Biochemist: The target is ribonuclease YwqJ from Polystyrenella longa, possibly a single domain of it.

Target sequence: MGGLGAGSYNAPTRLTAADRLASRSMTRAEWQDFYRALRTEARQGAADIASLPARQRGPVVSAIIDSRTGATFSANNTLTIADNLHPVLQARLQSLLNTTDLAALRSNAGSLGRWVHSTPGAHAEINALNQALWARQNAGLPIDLNEFWMVNRWLTNTAPAAPRCGYCRPLTGGVNVLTD

Starting minibinder: MYLNEKEIYEVLKNRHPSVSDKAVKNMAEALSIGPGPYVEKDGKLYLVIQYPDGSSELRLLEFEEEDFGIYE

The two are predicted to dock like this:
């Protein structure tokens, strides 16, 4: 079932926002409204999980919009790569980690996490994109990452922009990322 | 040198001395599982963005005092 992390607040401009994103004609003010909405969502998401240990909340929230359908998804960092990692992401991660099997994939990602504090396939960006890819596929629509728009923000009260890590950049290649 | 969680705490606490120890500790813990690694330079916290080709860049992390509220 899709919809985990899908926008549940009033998003009265959802269709309009999708139209503007698809046309790539949004004004600077419209882009700023998009960033503010995602910051607001990050604050609400943090409040909803405030009782969890800090590492289970993660330091970054990602939000992604499917410009074709208007669907939105959000996610935080996790400690491990999703069991349901979409084949597009799995192939990309296997290529980056130079491995051909799932056990080695997950082991190698953990070894790269020793680059200090993260497992590349378990970042908020990847978890959010994973939901968007499955939603698109389950709807029977072609997958085109150029039709996704993403922001990444530190999970703090002001939610400043968080850059993608160097591995998440190729993993999310094709996605329109606004917060690098 | 890449910072461990305790060192992240110390940089943040030194930069934000009026924020509670609990909030700074919780933020350091969250950062330690995030995109990292992190370094200190001139008393400031930076994210190191490491690329698969071996190159890297630094990105300054500048949080406001109110940003720690979520970690109280």
């Amino acid at each position: 079932m899709g919809g985990l992390g899908a926008g549940s607040y009033n998003a009265p401009t959802r269709l309009t926002a999708a139209d503007r994103l698809a046309s790539r004609s949004m004004t600077r003010a419209e882009w700023q409204d998009f960033y503010r909405a995602l910051r607001t969502e990050a604050r609400q998401g943090a409040a909803d999980i405030a009782s969890l240990p800090a590492r289970q909340r993660g330091p970054v929230v990602s939000a992604i919009i499917d410009s074709r359908t208007g669907a939105t998804f959000s996610a935080n960092n996790t400690l491990t790569i999703a069991d349901n990692l979409h084949p597009v992401l799995q192939a990309r991660l296997q290529s980056l980690l130079n491995t051909t099997d799932l056990a080695a994939l997950r082991s190698n990602a953990g070894s790269l996490g020793r680059w200090v504090h993260s497992t590349p396939g378990a970042h908020a960006e990847i978890n959010a994109l994973n939901q968007a890819l499955w939603a698109r596929q389950n709807a029977g629509l072609p997958i085109d990452l150029n039709e996704f728009w993403m922001v990444n923000r530190w999970l703090t009260n002001t939610a400043p922009a968080a850059p993608r890590c160097g591995y998440c950049r190729p993993l999310t290649g094709g996605v329109n990322v606004l917060t690098d | 040198m890449y910072l461990n969680e305790k060192e992240i705490y110390e940089v943040l606490k030194n930069r934000h001395p009026s924020v509670s120890d609990k909030a700074v500790k919780n933020m350091a813990e969250a950062l330690s599982i995030g995109p990292g690694p992190y370094v200190e330079k001139d008393g400031k916290l930076y994210l190191v963005i490491q690329y698969p080709d071996g190159s890297s860049e630094l990105r300054l992390l500048e949080f406001e005092e109110e940003d720690f509220g979520i970690y109280e």

Every structure and binding outcome here is a computed prediction, not a measurement. What happens in the first trial, with binder replacements L3→F + D67→Y?

Structural biologist: The variant is predicted to bind far more weakly. Originally, binder L3's backbone hydrogen-bonds to target H117, while binder D67 bonds to the target's T156–T158 loop. The variant cannot be placed reliably. Tyrosine probably fits that polar loop poorly, though either replacement could be responsible.

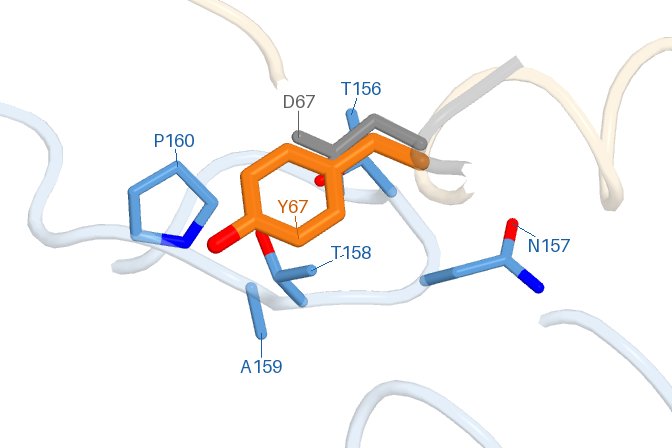
D67→Y overlaid on the earlier pose near target T156–P160, with the old side chain gray, the new orange and target residues blue. Here and below, any dashes link polar atoms that lie close in one sampled model; the text counts only contacts that most of the models share.

Biochemist: And L3→F + E64→R?

Structural biologist: That scores far below the start, which remains the working design. Binder residue 3 trades its bond to target H117 for contact with T119, and the new arginine only grazes target T158. The binder shifts and its D67 loses some hydrogen bonds, which may explain the drop.

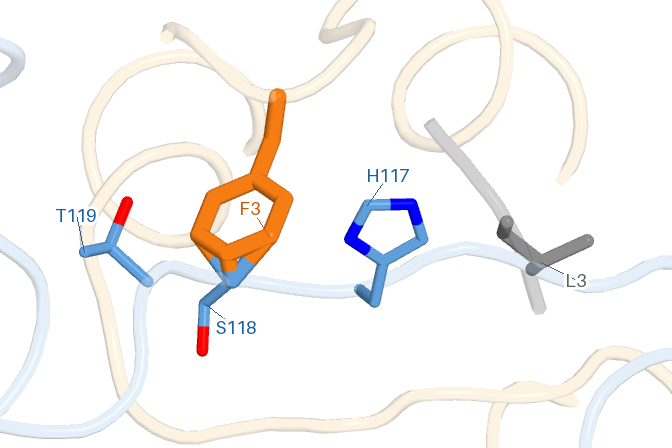
L3→F near target H117, S118 and T119, with the old binder overlaid on the new pose.

Biochemist: What about E29→L + I49→R?

Structural biologist: The pair is predicted to be very damaging. Leucine touches target A54 and R55 but forfeits glutamate's salt bridge to R55. Binder I49 rests against target P163 and C165; arginine loses C165 and, despite bonding to R164's backbone, brings positive charge near target R169. Both electrostatic changes plausibly hurt.

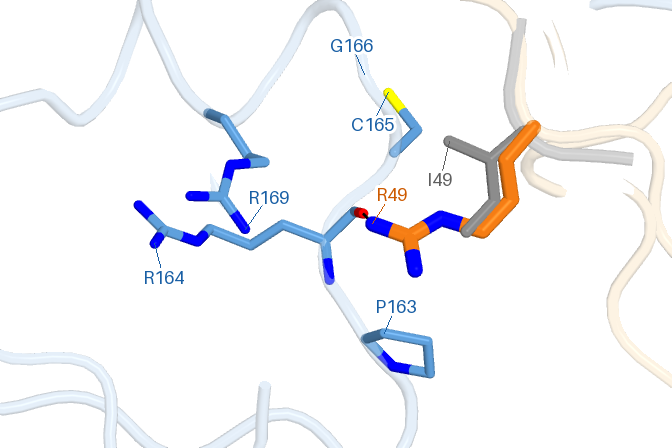
I49→R beside target P163–G166 and R169.

Biochemist: How does I70→W fare?

Structural biologist: It is predicted to bind more tightly and becomes the working design. In the binder's third helix, tryptophan keeps isoleucine's contacts with target L155 and T156 and its backbone bonds to R57 and N157. It also lies against target A46, A50 and R57, so the broad ring probably buries surface that isoleucine leaves uncovered.

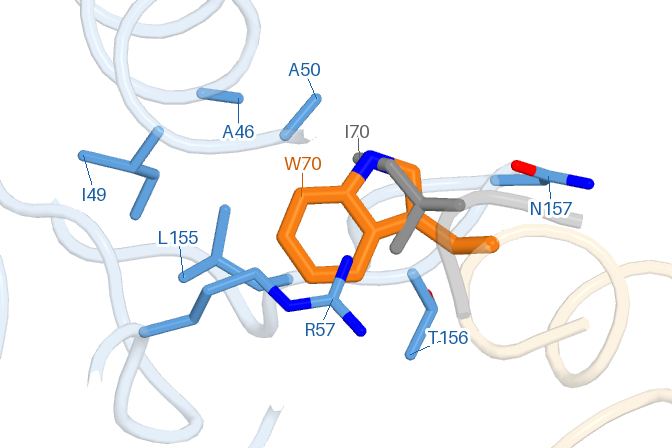
I70→W among target A46, A50, R57 and L155–N157.

Biochemist: What does G34→K do?

Structural biologist: It is predicted to be tolerated, scoring about level, and is not kept. This loop glycine hardly engages the target, whereas lysine reaches target P59, V60 and W154 and forms a salt bridge with E125. Losses nearby, including binder P35's contact with target W154, may offset the gains.

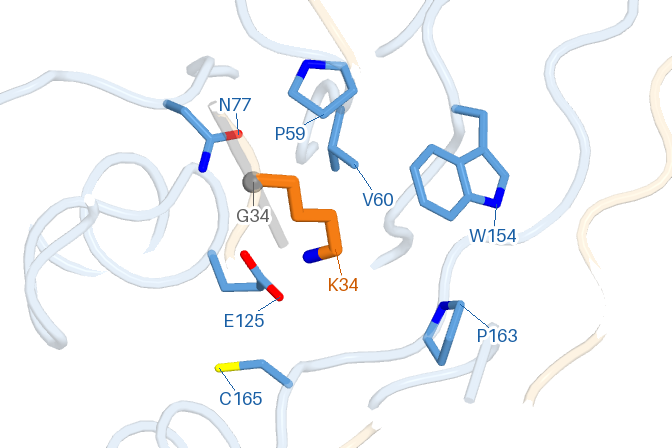
G34→K near target P59, V60, E125 and W154.

Biochemist: And Y38→R + I49→T + Y51→H?

Structural biologist: That scores far below the working design. None of these strand positions holds a steady contact afterward: residue 38 loses its faint touch on target W154, 49 leaves target P163 and C165, and 51 leaves target G166 and R169. Smaller, more polar side chains at 49 and 51 seem unable to cover this patch.

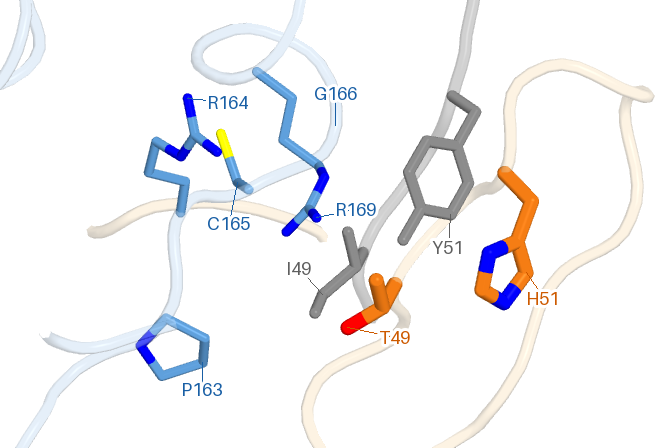
I49→T + Y51→H beside target P163–G166 and R169.

Biochemist: What comes of Y71→A?

Structural biologist: It is predicted to be severely damaging. The tyrosine lies against target R57 and L155 and hydrogen-bonds to L155's backbone. With alanine, no reliable binding position emerges, suggesting that the ring, its hydroxyl or both anchor the binder's third helix.

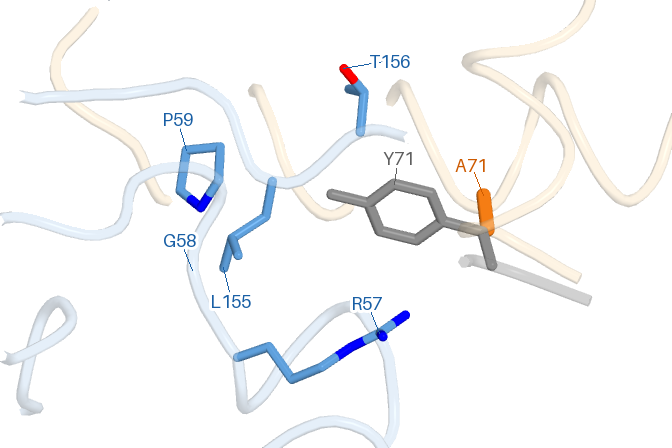
Y71→A near target R57–P59, L155 and T156.

Biochemist: How about Y2→L + L31→M + G34→Y?

Structural biologist: The variant is predicted to bind much more weakly. Binder position 2 has no steady contact either way. Methionine keeps target W154 but loses P59, while the new tyrosine meets target P59, V60, W154 and P163–C165. The binder shifts, pulling its I33 off target R55, G58 and L79. A rigid ring may wedge where flexible lysine fits, though that replacement is not isolated.

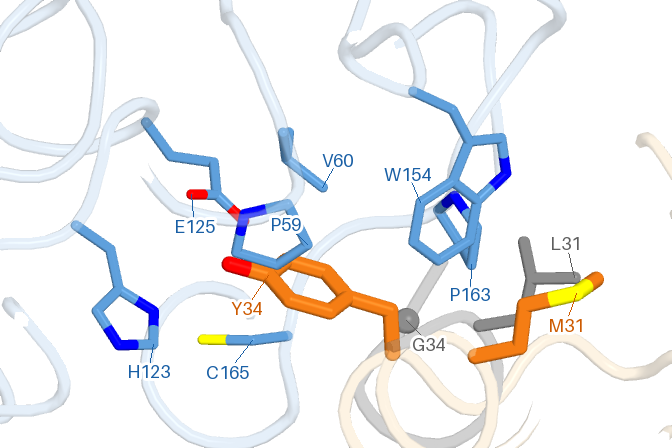
G34→Y + L31→M near target P59, V60 and W154, with the old binder overlaid on the new pose.

Biochemist: And D67→S?

Structural biologist: It scores far below the working design. Serine still touches target T156 and bonds to T158, but loses aspartate's hydrogen bonds to T156 and the backbone of N157 and T158. The branched carboxylate apparently satisfies this loop in a way that a short hydroxyl side chain cannot.

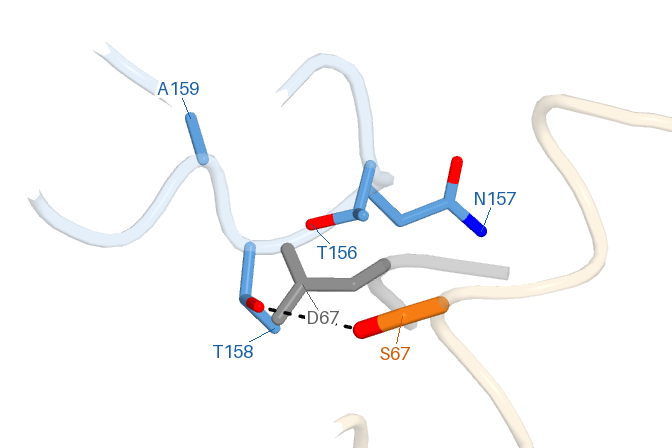
D67→S beside target T156–A159.

Biochemist: What happens with Q50→Y + G69→H?

Structural biologist: Together they are predicted to be damaging. Both positions stay peripheral, near target G166 and N157 respectively. The pose moves, however, separating binder I49, Y51 and P52 from target C165, G166 and L96 respectively, so the cost may be indirect.

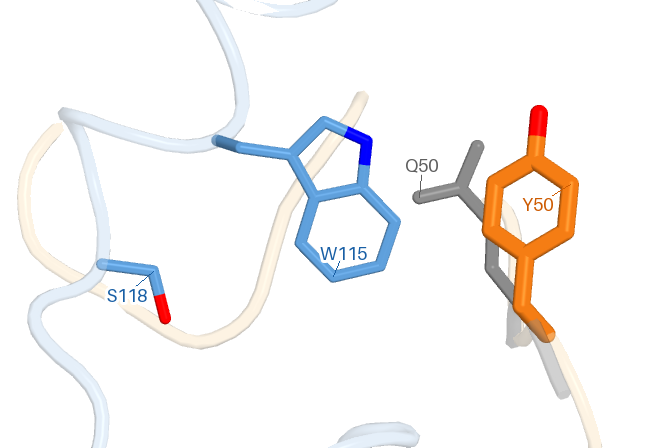
Q50→Y with target W115 and S118.

Biochemist: And I49→V + L61→V + F63→Y?

Structural biologist: That variant is predicted to bind far more weakly, and its placement is uncertain. Beforehand, binder I49 covers target P163 and C165, while binder L61 and F63 both meet target W154. Shorter side chains and an added hydroxyl could disrupt this hydrophobic surface, but their effects cannot be separated.

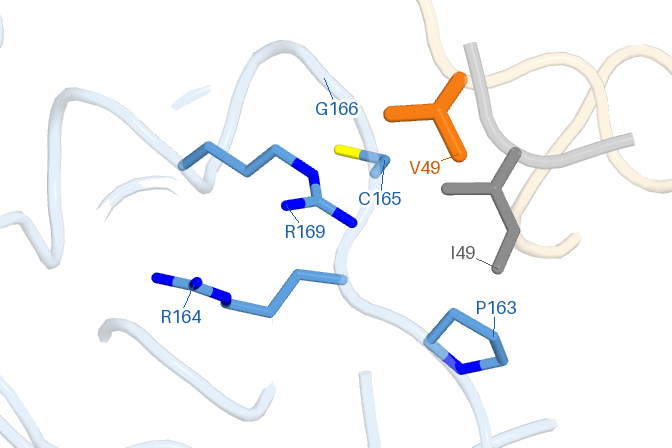
I49→V near target P163–G166 and R169.

Biochemist: How does P37→L + E66→D compare?

Structural biologist: It scores below the working design. Leucine exchanges proline's glancing contact with target H117 for others at N108, L112 and R114. Aspartate adds a hydrogen bond to target N157 but loses T158. Binder I33 and P35 also leave target L79 and W154 respectively, perhaps because removing proline loosens the binder loop.

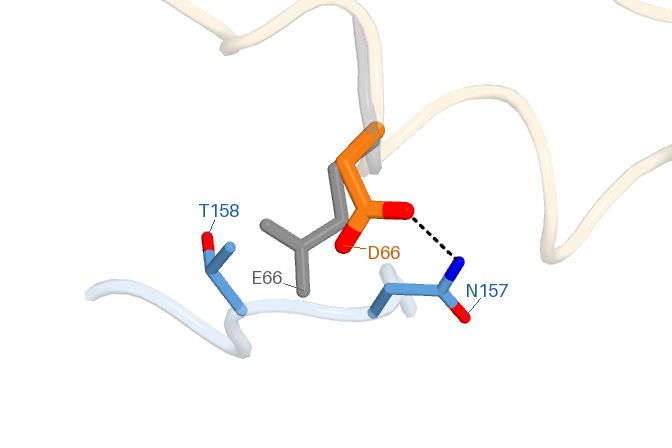
E66→D beside target N157 and T158.

Biochemist: What about E29→S + G36→S + D67→G?

Structural biologist: The combination is predicted to be very damaging, leaving no dependable pose. It removes the carboxylates that engage target R55 and T156–T158, and alters a glycine that skims target H117. Given the result for D67→S, losing the aspartate could be enough.

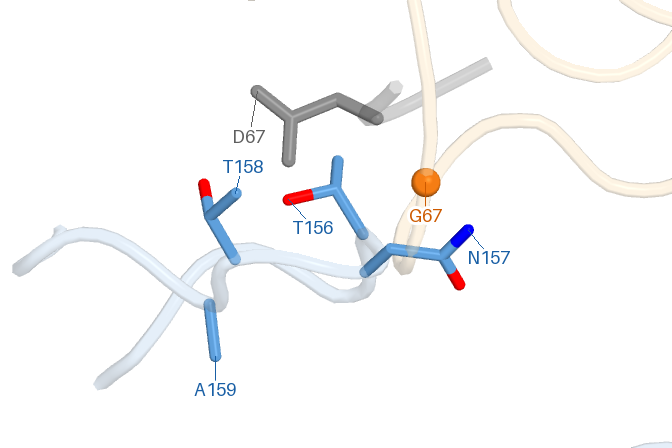
D67→G overlaid on the earlier pose near target T156–A159.

Biochemist: And I33→Y + Q50→E + W70→Y?

Structural biologist: It scores about level with the working design, which stays unchanged. Binder Y33 keeps target R55 and L79 and exchanges G58 for R114, while binder residue 50 remains marginal. Binder Y70 preserves most of tryptophan's contacts and bonds to target A46's backbone, but loses the backbone bonds to R57 and N157. The effects could be small or could cancel.

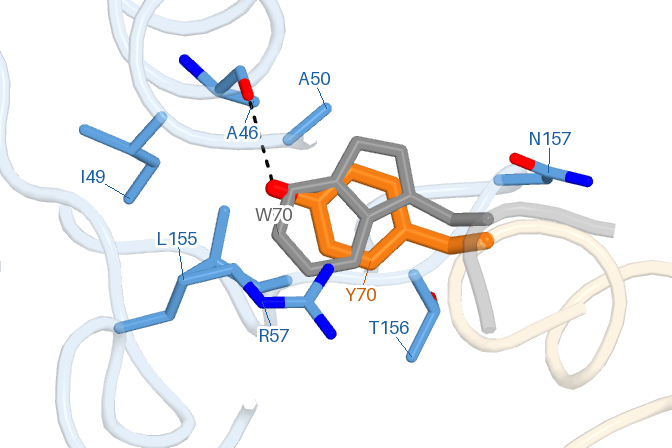
W70→Y among target A46, A50, R57 and L155–N157.

Biochemist: What does L47→Y + E66→I give?

Structural biologist: The pair is predicted to be advantageous, and both join the working design. On the binder's second strand, tyrosine retains leucine's contacts with target W154 and P163 and adds a hydrogen bond to C165's backbone. Isoleucine loses target T158 but keeps the backbone bond to N157. The added bond may help, though neither replacement is tested alone.

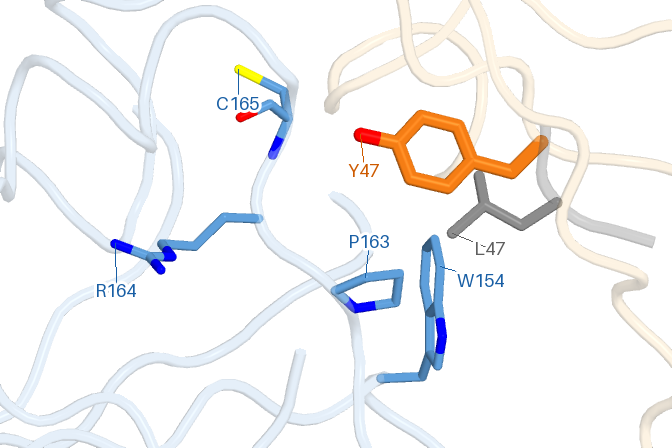
L47→Y beside target W154 and P163–C165.

Biochemist: And H16→N + I33→Y + E57→T?

Structural biologist: This scores above the working design, and all three are carried forward. Binder positions 16 and 57 have no steady target contact before or after. In the second helix, binder I33 touches target R55 and G58, with a backbone bond to S118. Tyrosine instead spreads across target A54, R55, R114 and H117, hydrogen-bonding to R114 and, through its backbone, N77. That makes it the likeliest contributor, although its earlier appearance with different partners brings no net gain.

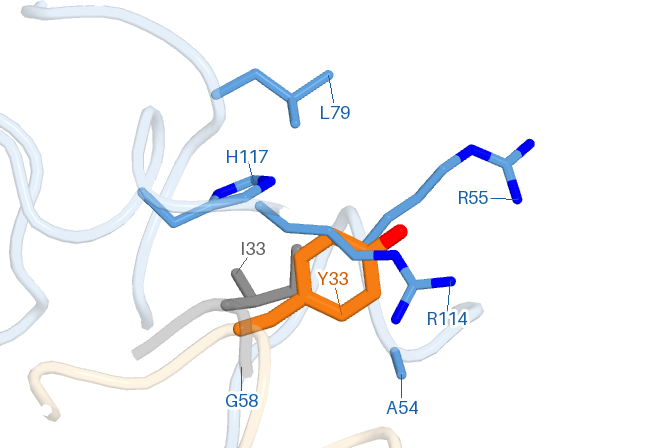
I33→Y among target A54, R55, G58, L79, R114 and H117.

Biochemist: How does L31→F + R59→V fare?

Structural biologist: It is predicted to bind more weakly and is not kept. Phenylalanine meets target P59 and W154 as leucine does, and valine meets target P163 as arginine does. Contacts elsewhere are both gained and lost, offering no clear explanation.

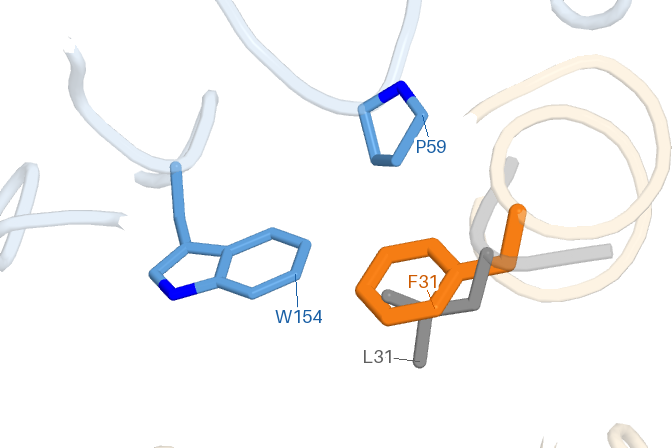
L31→F beside target P59 and W154.

Biochemist: Which design is best overall, and what does this target want?

Structural biologist: The best carries H16→N + I33→Y + L47→Y + E57→T + E66→I + I70→W. It is predicted to bind far more tightly than the start, with a confidently modelled interface.

Its sequence: MYLNEKEIYEVLKNRNPSVSDKAVKNMAEALSYGPGPYVEKDGKLYYVIQYPDGSSTLRLLEFEEIDFGWYE

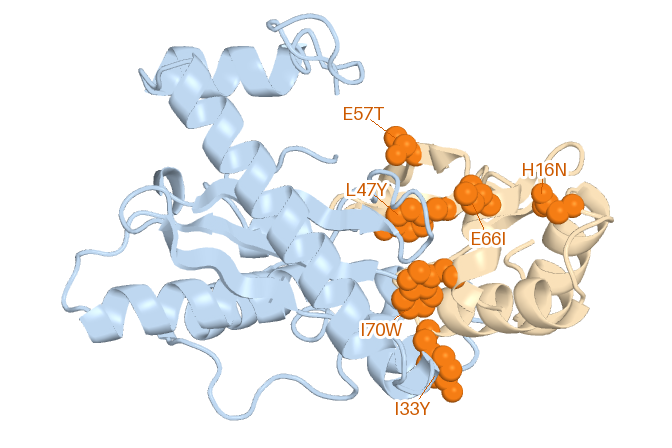
The final complex, with the target pale blue, the binder pale orange and side chains differing from the start as orange spheres.

The clearest preferences, each backed by a single replacement, lie in the binder's third helix. The predictions favor aspartate at 67 to hydrogen-bond with target T156–T158, tryptophan at 70 to span target A50, R57 and L155, and tyrosine at 71 against target L155.

Less directly, they favor hydrophobic side chains at binder 31, 49, 61 and 63 around target W154 and P163, and tyrosine at 51 against target G166 and R169. Tyrosine also appears to suit binder 33, between target R55 and R114, and binder 47, although its bond to target C165 does not persist in the final model.

The predictions argue against shrinking binder D67 or Y71 and, from combined replacements only, against a smaller or positively charged residue at 49 or a bulky ring at 34. New contacts seem to help little when they displace existing ones.